# Mutating a minibinder against a bacterial dehydrogenase

The target is a bacterial protein of the 3-hydroxyacyl-CoA dehydrogenase family.

Target sequence: MEIRRVAVIGSGQMGVGVAQVTARAGYETVLVKMTDGPVEAGKQKIAKALQRDVEKQRCTEDELKDTLGRLECTNRIHDLGECDLVIESIIEDMDEKKRLFARLEDIVREGGIFATNTSTLSVTALAEATRRPARVIGLHFFNPAPVMKLVEIVPTLRTDAAVIGAAHAFVAKLKKTGVLVRDFTGFVVNRLLTPYMVDAIRTLQEGLGSISALDSAMQLGANHPLGPLALADFIGLDIVFHMASNLFEEYREPRLTPPPLLRRLVLAGYLGRKSGKGFYDYSTTPPTPNDWLVGTPS

Starting binder sequence: STLTDEQRDQLEQAFDYLVEYVRDGEMTAAEAKMAFYLAASSVTPTVDEVDEEIPEALREFFDAFADALEAVQ

This is the structural model for those sequences.
């Protein structure tokens, strides 16, 4: 099973990034624009990005020309008949993705692989809506796709072993690492990182250590680029609250609920760095921990 | 010790893409901040160094990134 011609459907920032790395890897690449606007807009963004790479000596002018020469743009899915792999990266809506795959069934050759870049929807549910469920697979890229080395490869129980192998080979040719992940809601990184921040907040509430102690322990002990409380402030405490609530709604596990301290910070408008105050006070450099958030006996 | 030239270049590349995505309305600031954290995690050295210099260098990148996102919103 050999992949030579790849379609990327959807010309938002992720679809553009996936098309960029696909064409740069040597594949004949078709970027499909599903929305109004100039068909060539995605290719123009890729050209601009590659020109910056030339200026920074990350690639040569010849590599830029070869990459762009392998890339074509269309707004017509009827041009995709000879594609070996189709990577869907349109709006995150199951009905829209099912309608697209239904149209592709009559266009793409029978051996063609249908991949989805979904981060939230069931790959199995999408595959079971097709006439080729054994040839449907998830390929979940991370932003920015030209930079990040991880791709989650998400087979269903019905995905053919040869399709899984072809997906691994494709990802490896992009100079990326494919990690095999089962089709469960959410991707591995978010599924683990959000509870990590939530649990750090619970650990703080339990009095195990100060704000700076918990963050320093993870930075120095586990080599994290930020400790979990500083990370929550960086993202925004309102956003962390929403992320935790969404995981709770999906999995219904009590440890996924937003902790009381997080809820109270959000209600008080202490949203982290963007509001000037969260677990830390950002009016100083470096930020100082708000130790009054924990009931520390003196 | 500080970040290597290669680690710094990779962070700057992620920085530039993510700021552009937010500027162009293709990504929210919160999504970009998570993505930048993941990019920083991918370049953080394993270590044969003991000290606090790497956390401070990374903090400067996180501060600059947050400031750049505020400027484009």
């Amino acid at each position: 099973m050999e992949i030579r011609r790849v379609a990327v459907i959807g010309s938002g920032q992720m679809g553009v990034g996936v098309a960029q790395v696909t064409a740069r890897a040597g594949y004949e690449t078709v970027l499909v624009k599903m929305t109004d606007g100039p068909v060539e807009a995605g290719k123009q963004k890729i050209a601009k990005a590659l020109q910056r790479d030339v200026e920074k000596q990350r690639c040569t002018e010849d590599e830029l020309k070869d990459t762009l020469g392998r890339l074509e743009c269309t707004n017509r899915i009827h041009d995709l008949g000879e594609c070996d792999l189709v990577i869907e990266s349109i709006i995150e809506d199951m009905d829209e993705k099912k309608r697209l795959f239904a149209r592709l069934e009559d266009i793409v050759r029978e051996g063609g692989i249908f991949a989805t870049n979904t981060s939230t929807l069931s790959v199995t549910a999408l595959a079971e809506a097709t006439r080729r469920p054994a040839r449907v697979i998830g390929l979940h890229f991370f932003n920015p796709a030209p930079v990040m080395k991880l791709v989650e490869i998400v087979p269903t129980l019905r995905t053919d072993a040869a399709v899984i192998g072809a997906a691994h080979a494709f990802v490896a040719k992009l100079k990326k690492t494919g990690v095999l992940v089962r089709d469960f809601t959410g991707f591995v990184v978010n599924r683990l990182l959000t509870p990590y921040m939530v649990d750090a907040i619970r650990t703080l509430q339990e009095g195990l250590g100060s704000i700076s102690a918990l963050d320093s322990a993870m930075q120095l002990g586990a080599n994290h680029p930020l400790g979990p409380l500083a990370l929550a402030d960086f993202i925004g405490l309102d956003i962390v609250f929403h992320m935790a609530s969404n995981l709770f709604e999906e999995y219904r596990e009590p440890r996924l609920t937003p902790p009381p301290l997080l809820r109270r910070l959000v209600l008080a408008g202490y949203l982290g760095r963007k509001s000037g105050k969260g677990f830390y006070d950002y009016s100083t450099t470096p930020p100082t921990p708000n130790d009054w958030l924990v009931g520390t006996p003196s | 010790s500080t970040l290597t030239d290669e680690q710094r270049d990779q962070l700057e590349q992620a920085f530039d893409y993510l700021v552009e995505y937010v500027r162009d309305g293709e990504m929210t600031a919160a999504e970009a901040k998570m993505a930048f954290y993941l990019a920083a995690s991918s370049v953080t050295p394993t270590v044969d160094e003991v000290d606090e210099e790497i956390p401070e260098a990374l903090r400067e990148f996180f501060d600059a990134f947050a400031d750049a996102l505020e400027a484009v919103q």

All structures and effects on binding described here were computed, and none has been tested by experiment.

## Variant 1

With p.Met27Leu and p.Ser42Glu, the binder ranked higher than the starting design. In helix 2, Ser42 had made no lasting contact, whereas the longer glutamate lay against target Met148 and Lys149 and hydrogen-bonded to the Lys149 backbone. Loop residue 27 loosened its contact with target Asn143, so the glutamate seemed the likelier contributor. Both mutations were kept in the reference, the best design so far.

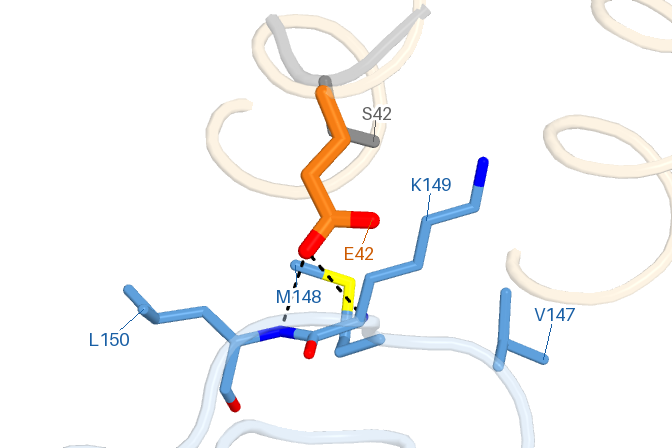
Position 42 in p.Ser42Glu beside target Met148 and Lys149, with the old side chain gray, the new one orange and target residues blue. Dashes in these pictures mark polar contacts in a single prediction; the text goes by what most predictions agree on, which may be fewer bonds.

## Variant 2

The combination of p.Leu18Asp, p.Tyr21Phe and p.Asp63Asn ranked far below the reference. In helix 1, Leu18 had nestled against target Asn143 and Pro144. Aspartate hydrogen-bonded to Asn143, but sheltering a charge beside a proline ring was probably costly. Phe21 left target Pro144 for Val16 and Lys45, and in helix 3 the neutral Asn63 reduced a salt bridge with target Arg273 to a hydrogen bond. The reference stood.

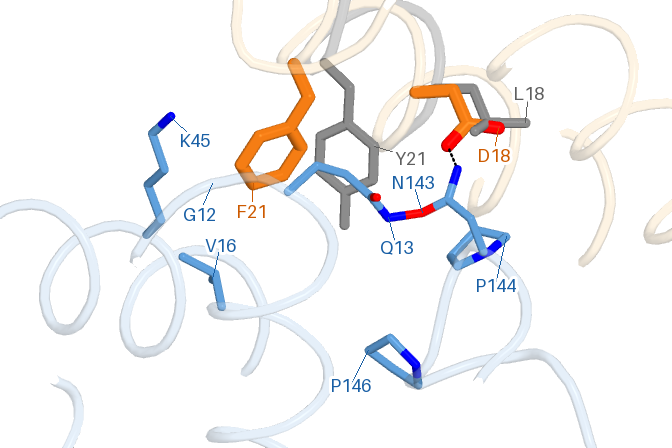
The mutations p.Tyr21Phe and p.Leu18Asp with target Gln13, Val16, Lys45, Asn143 and Pro144.

## Variant 3

Introducing p.Gln13Arg and p.Lys33Leu left the ranking essentially unchanged. In helix 1, arginine kept glutamine's contacts with target Arg58 and Val147 and hydrogen-bonded to the Pro146 backbone, but brought positive charge near target Arg24 and Arg58. In helix 2, Leu33 gave up lysine's hydrogen bond to the target Phe234 backbone while lying against Phe234 and Ile235. Gains and losses may have cancelled, and the pair was not adopted.

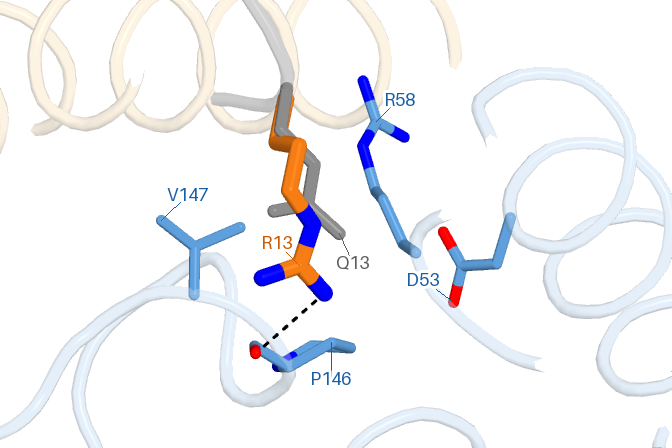
The mutation p.Gln13Arg among target Asp53, Arg58, Pro146 and Val147.

## Variant 4

Combining p.Gln13Arg, p.Lys33Leu and p.Pro55Val gave a better predicted binder. Arg13 and Leu33 behaved as before, so the difference from variant 3 pointed to Val55 in helix 3, at least in their company. Proline had only grazed target Gln219 and Leu220, whereas valine settled against Gln219. Binder Val50 and Thr44 also gained contacts with target Asn223, suggesting that replacing the rigid proline let this region seat more closely. All three mutations entered the reference.

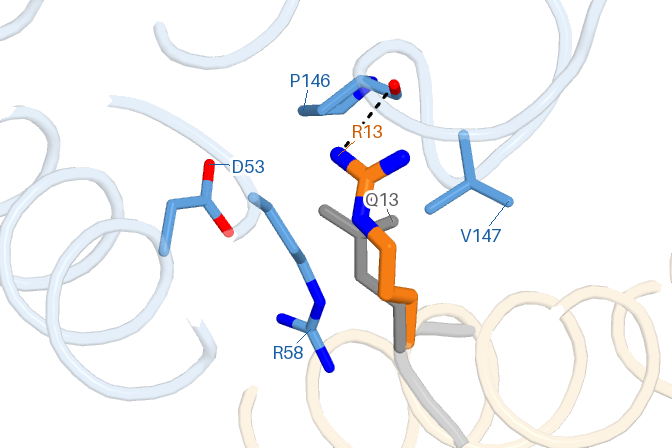
Position 13 in p.Gln13Arg, shown with target Asp53, Arg58, Pro146 and Val147.

## Variant 5

Together, p.Tyr17Asn, p.Ala40Met and p.Asp67Glu were predicted to impair binding. From helix 1, Tyr17 had spanned target Ala49, Pro144, Pro146 and Val147 and hydrogen-bonded to Gln20. The small, polar asparagine reached only Pro144, plausibly a poor match for this nonpolar patch. Met40 still touched target Pro225, though with more bulk, and Glu67 preserved the salt bridge to target Arg273. None was retained.

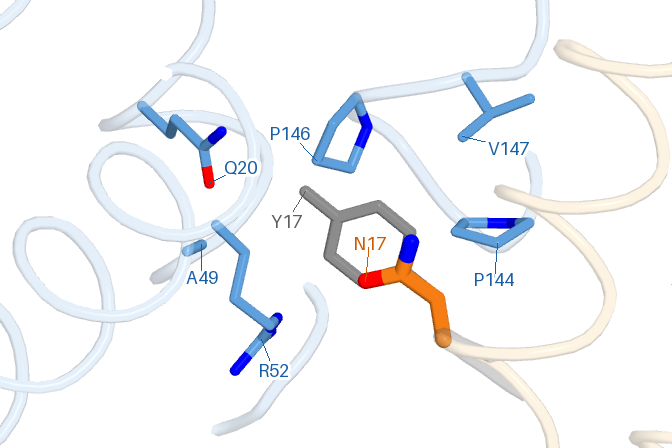
The mutation p.Tyr17Asn facing target Gln20, Ala49, Pro144, Pro146 and Val147.

## Variant 6

The variant carrying p.Asp9Pro, p.Leu27Phe and p.Tyr37Trp was a much poorer predicted binder. Pro9 removed a salt bridge to target Arg58 and may have distorted helix 1, while Phe27 stayed against target Asn143. In helix 2, Trp37 occupied tyrosine's site by target Leu193, Pro225 and Leu231 and hydrogen-bonded to the Leu226 backbone. Its larger ring may have shifted the helix, since binder Thr44 lost its contacts. The set was discarded.

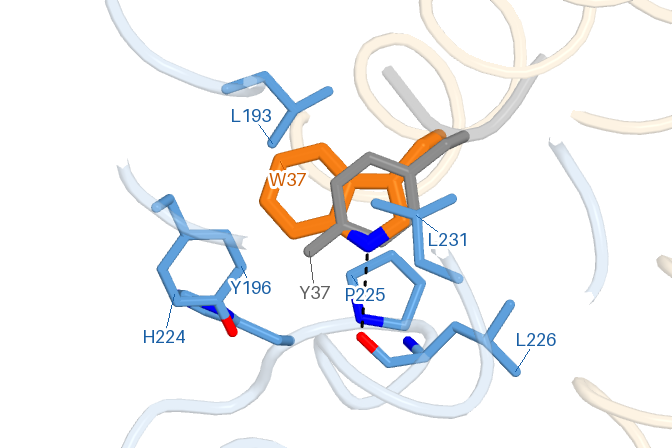
The mutation p.Tyr37Trp amid target Leu193, His224, Pro225, Leu226 and Leu231.

## Variant 7

With p.Asp16Glu and p.Val47Leu, the design ranked about level with the reference. Neither original residue had engaged the target consistently. The longer Glu16 reached from helix 1 to form salt bridges with target Lys56 and Arg58, and loop residue Leu47 met target Ala222 and Asn223. The new contacts did not explain the flat result, although salt bridges exposed to water often contribute little. The reference was unchanged.

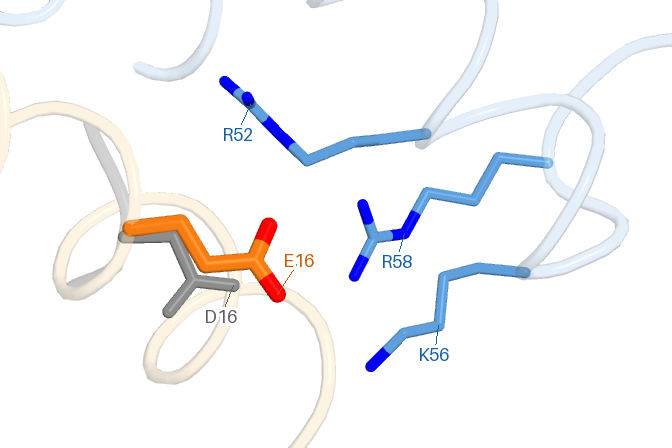
The mutation p.Asp16Glu near target Arg52, Lys56 and Arg58.

## Variant 8

A lower ranking followed p.Leu18Val, p.Phe36Tyr and p.Ala40Ile. The shorter Val18 kept target Pro144 but lost Asn143, and binder Ala14 also came away from Pro144. In helix 2, Tyr36 lost phenylalanine's faint contact with target Phe234, while Ile40 remained on target Pro225. Valine and isoleucine branch close to the backbone and suit helices less well than the residues they replaced, which may have compounded the looser fit. These mutations were dropped.

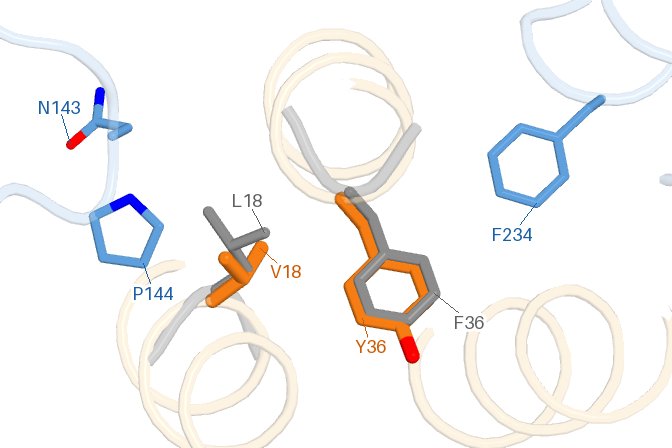
The mutations p.Leu18Val and p.Phe36Tyr with target Asn143, Pro144 and Phe234.

## Variant 9

The pair p.Ala14Gln and p.Phe62Ile ranked much lower. From helix 3, the broad ring of Phe62 had covered target Pro225, Leu226 and Phe234, and isoleucine no longer reached Pro225. In helix 1, Gln14 added target Val147 to alanine's contact with Pro144, but binder Arg13 lost its hydrogen bond to the target Pro146 backbone. Either an underfilled hydrophobic site or crowding at position 14 could have been responsible. Neither mutation was kept.

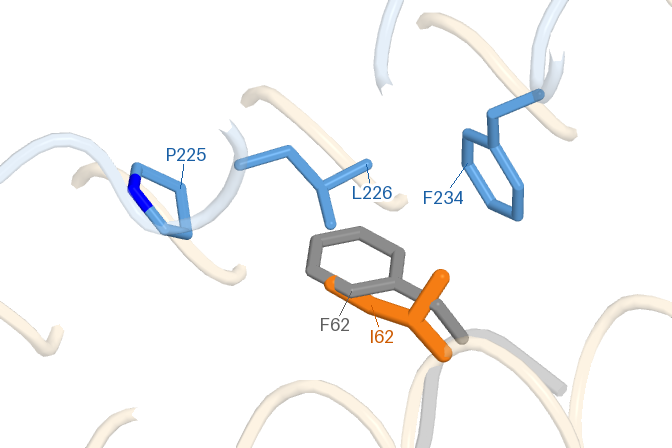
The mutation p.Phe62Ile against target Pro225, Leu226 and Phe234.

## Variant 10

Pairing p.Tyr17Leu with p.Ala40Pro was predicted to impair binding severely. Of tyrosine's partners on the target, Leu17 retained only Pro144. Pro40 still touched target Pro225, but proline lacks the backbone NH needed within a helix. A disturbed helix 2 would fit the loss of binder Thr44's contacts with target Asn223 and Pro225 one turn away. The reference remained in place.

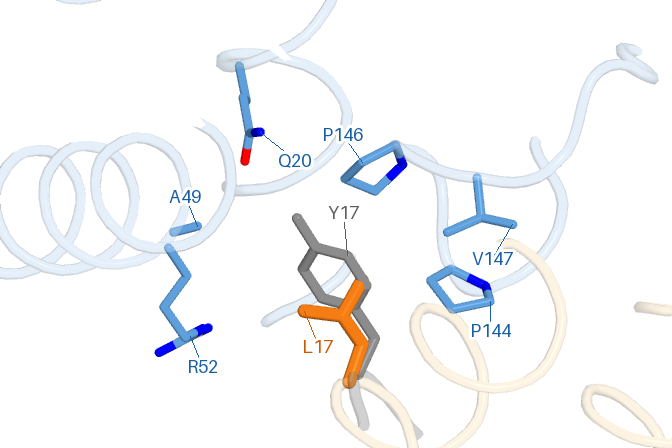
The mutation p.Tyr17Leu opposite target Gln20, Ala49, Pro144, Pro146 and Val147.

## Variant 11

The ranking hardly moved with p.Ala35Ser, p.Thr44Ile and p.Glu70Phe. In helix 2, the still small Ser35 stayed against target Asn143. Ile44 traded threonine's hydrogen bond to the target Asn223 backbone for nonpolar contact and remained on Pro225, suggesting that the bond was replaceable. In helix 3, Phe70 reached target Arg273 and Lys274, which glutamate had not steadily done, without an evident net benefit. Nothing was carried forward.

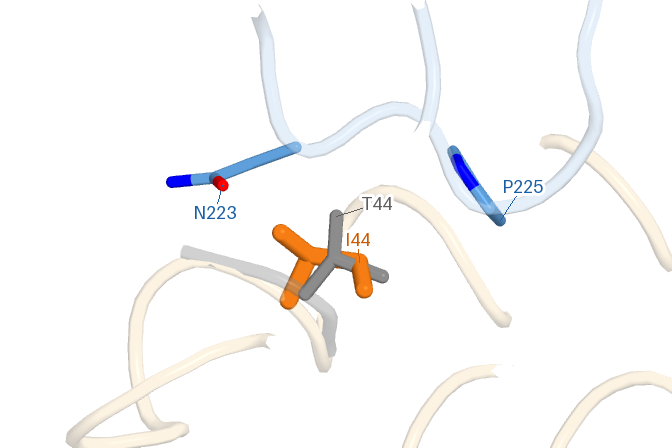
The mutation p.Thr44Ile beside target Asn223 and Pro225.

## Variant 12

The mutations p.Gln10His and p.Leu33Arg produced a comparable predicted binder. In helix 1, His10 rested on target Val147, which glutamine had only brushed. Arg33 lay against target Phe234 and Ile235 just as leucine had. Arginine, like the original lysine, has a nonpolar stem that can probably cover this surface while its charged tip stays in water. The reference kept Gln10 and Leu33.

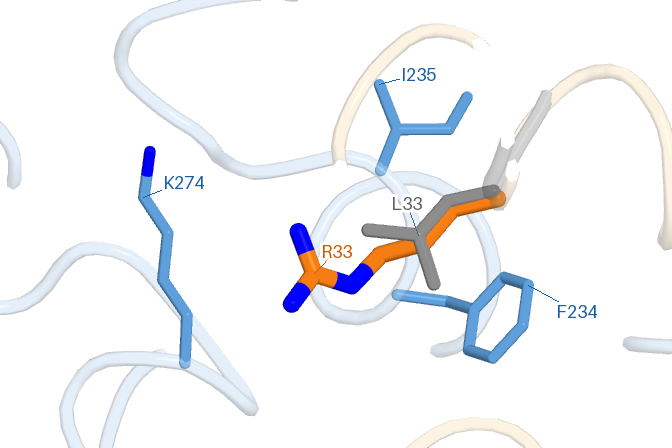
The mutation p.Leu33Arg with target Phe234, Ile235 and Lys274.

## Variant 13

A design with p.Glu20Asp, p.Tyr37Phe and p.Thr44Val ranked about the same as the reference. Asp20, in helix 1, preserved the salt bridge to target Arg52. Phe37 matched tyrosine's contacts with target Leu193, Pro225, Leu226 and Leu231, suggesting that the ring mattered more than its hydroxyl. Val44, like isoleucine earlier, touched target Asn223 and Pro225 without the hydrogen bond. These conservative changes were not adopted.

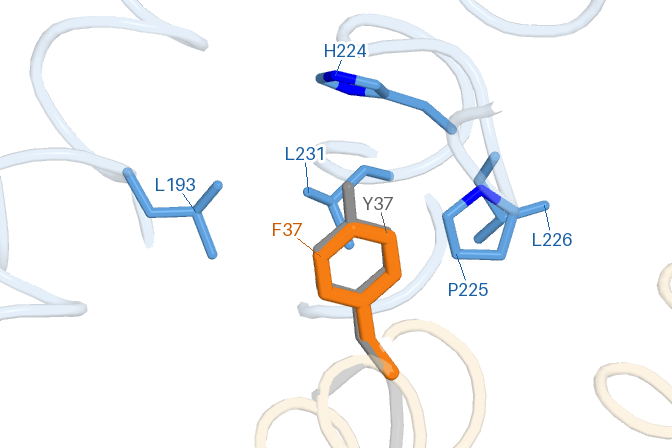
The mutation p.Tyr37Phe among target Leu193, Pro225, Leu226 and Leu231.

## Variant 14

Taken together, p.Tyr37Phe, p.Leu38Tyr and p.Leu58Ala gave a poorer predicted binder. Phe37 lost target Leu226 this time, but its tolerance in variant 13 directed suspicion to the other mutations. In helix 2, Tyr38 added target Phe142 to leucine's contact with Val189, possibly crowding that nonpolar site. In helix 3, Ala58 scarcely reached target Pro225, where leucine had rested, and may have left a gap. The reference stood.

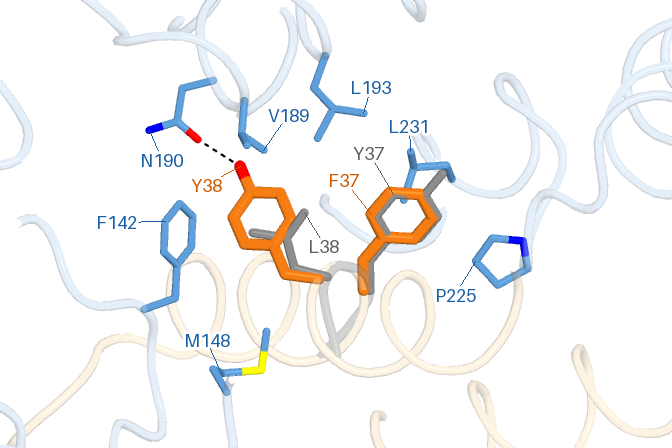
The mutations p.Tyr37Phe and p.Leu38Tyr with target Phe142, Val189, Leu193, Pro225 and Leu231.

## Variant 15

Combining p.Arg13Lys, p.Tyr17Leu and p.Leu58Ile made no clear difference to the ranking. Lys13 gave up the hydrogen bond to the target Pro146 backbone but formed a salt bridge with target Asp53, and Ile58 preserved contact with target Pro225. Leu17 covered target Pro144 and Pro146 without tyrosine's bond to Gln20. Its tolerance here made Pro40 the likelier cause of the drop in variant 10, although Lys13 may have compensated. The reference was retained.

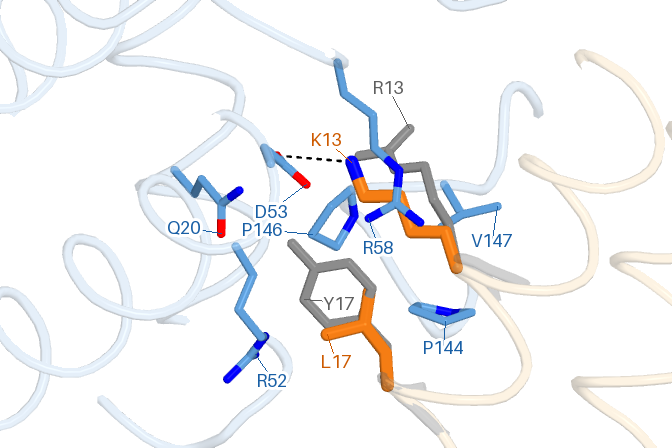
The mutations p.Tyr17Leu and p.Arg13Lys with target Gln20, Asp53, Arg58, Pro144 and Pro146.

## The resulting design

Variant 4 was the best overall. It ranked higher than the start, had a confidently predicted interface, and carried p.Gln13Arg, p.Met27Leu, p.Lys33Leu, p.Ser42Glu and p.Pro55Val.

Final binder sequence: STLTDEQRDQLERAFDYLVEYVRDGELTAAEALMAFYLAASEVTPTVDEVDEEIVEALREFFDAFADALEAVQ

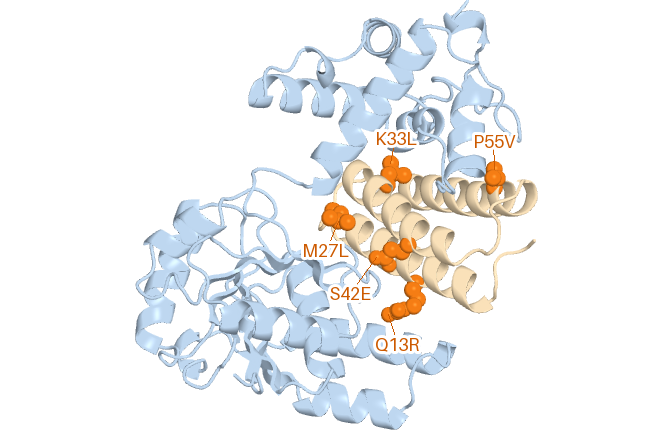
The final complex, with the target pale blue, the binder pale orange and side chains that differ from the start as orange spheres.

## What the predictions favor against this target

Because mutations came in groups, these preferences remain inferences. The predictions favored nonpolar cover of two target surfaces. Around target Leu193, Pro225, Leu226 and Phe234, this meant tyrosine or phenylalanine at binder position 37, phenylalanine at 62, leucine or isoleucine at 58 and alanine at 40, with Leu38 on nearby target Val189. Around target Asn143 to Val147, it meant alanine at binder position 14, leucine at 18 and tyrosine, or possibly leucine, at 17.

The predicted gains accompanied binder Glu42 reaching target Lys149 and binder Val55 meeting target Gln219. Acidic binder residues at 9, 20, 63 and 67 complemented the target's arginines, though extra salt bridges brought no clear benefit. Binder positions 13, 33 and 44 accepted several side chains.

The predictions argued against proline at binder positions 9 and 40, small polar residues at 17 and 18, shrinking 18, 58 or 62, and adding bulk at 14, 37, 38 or 40, even when the larger side chain made new contacts.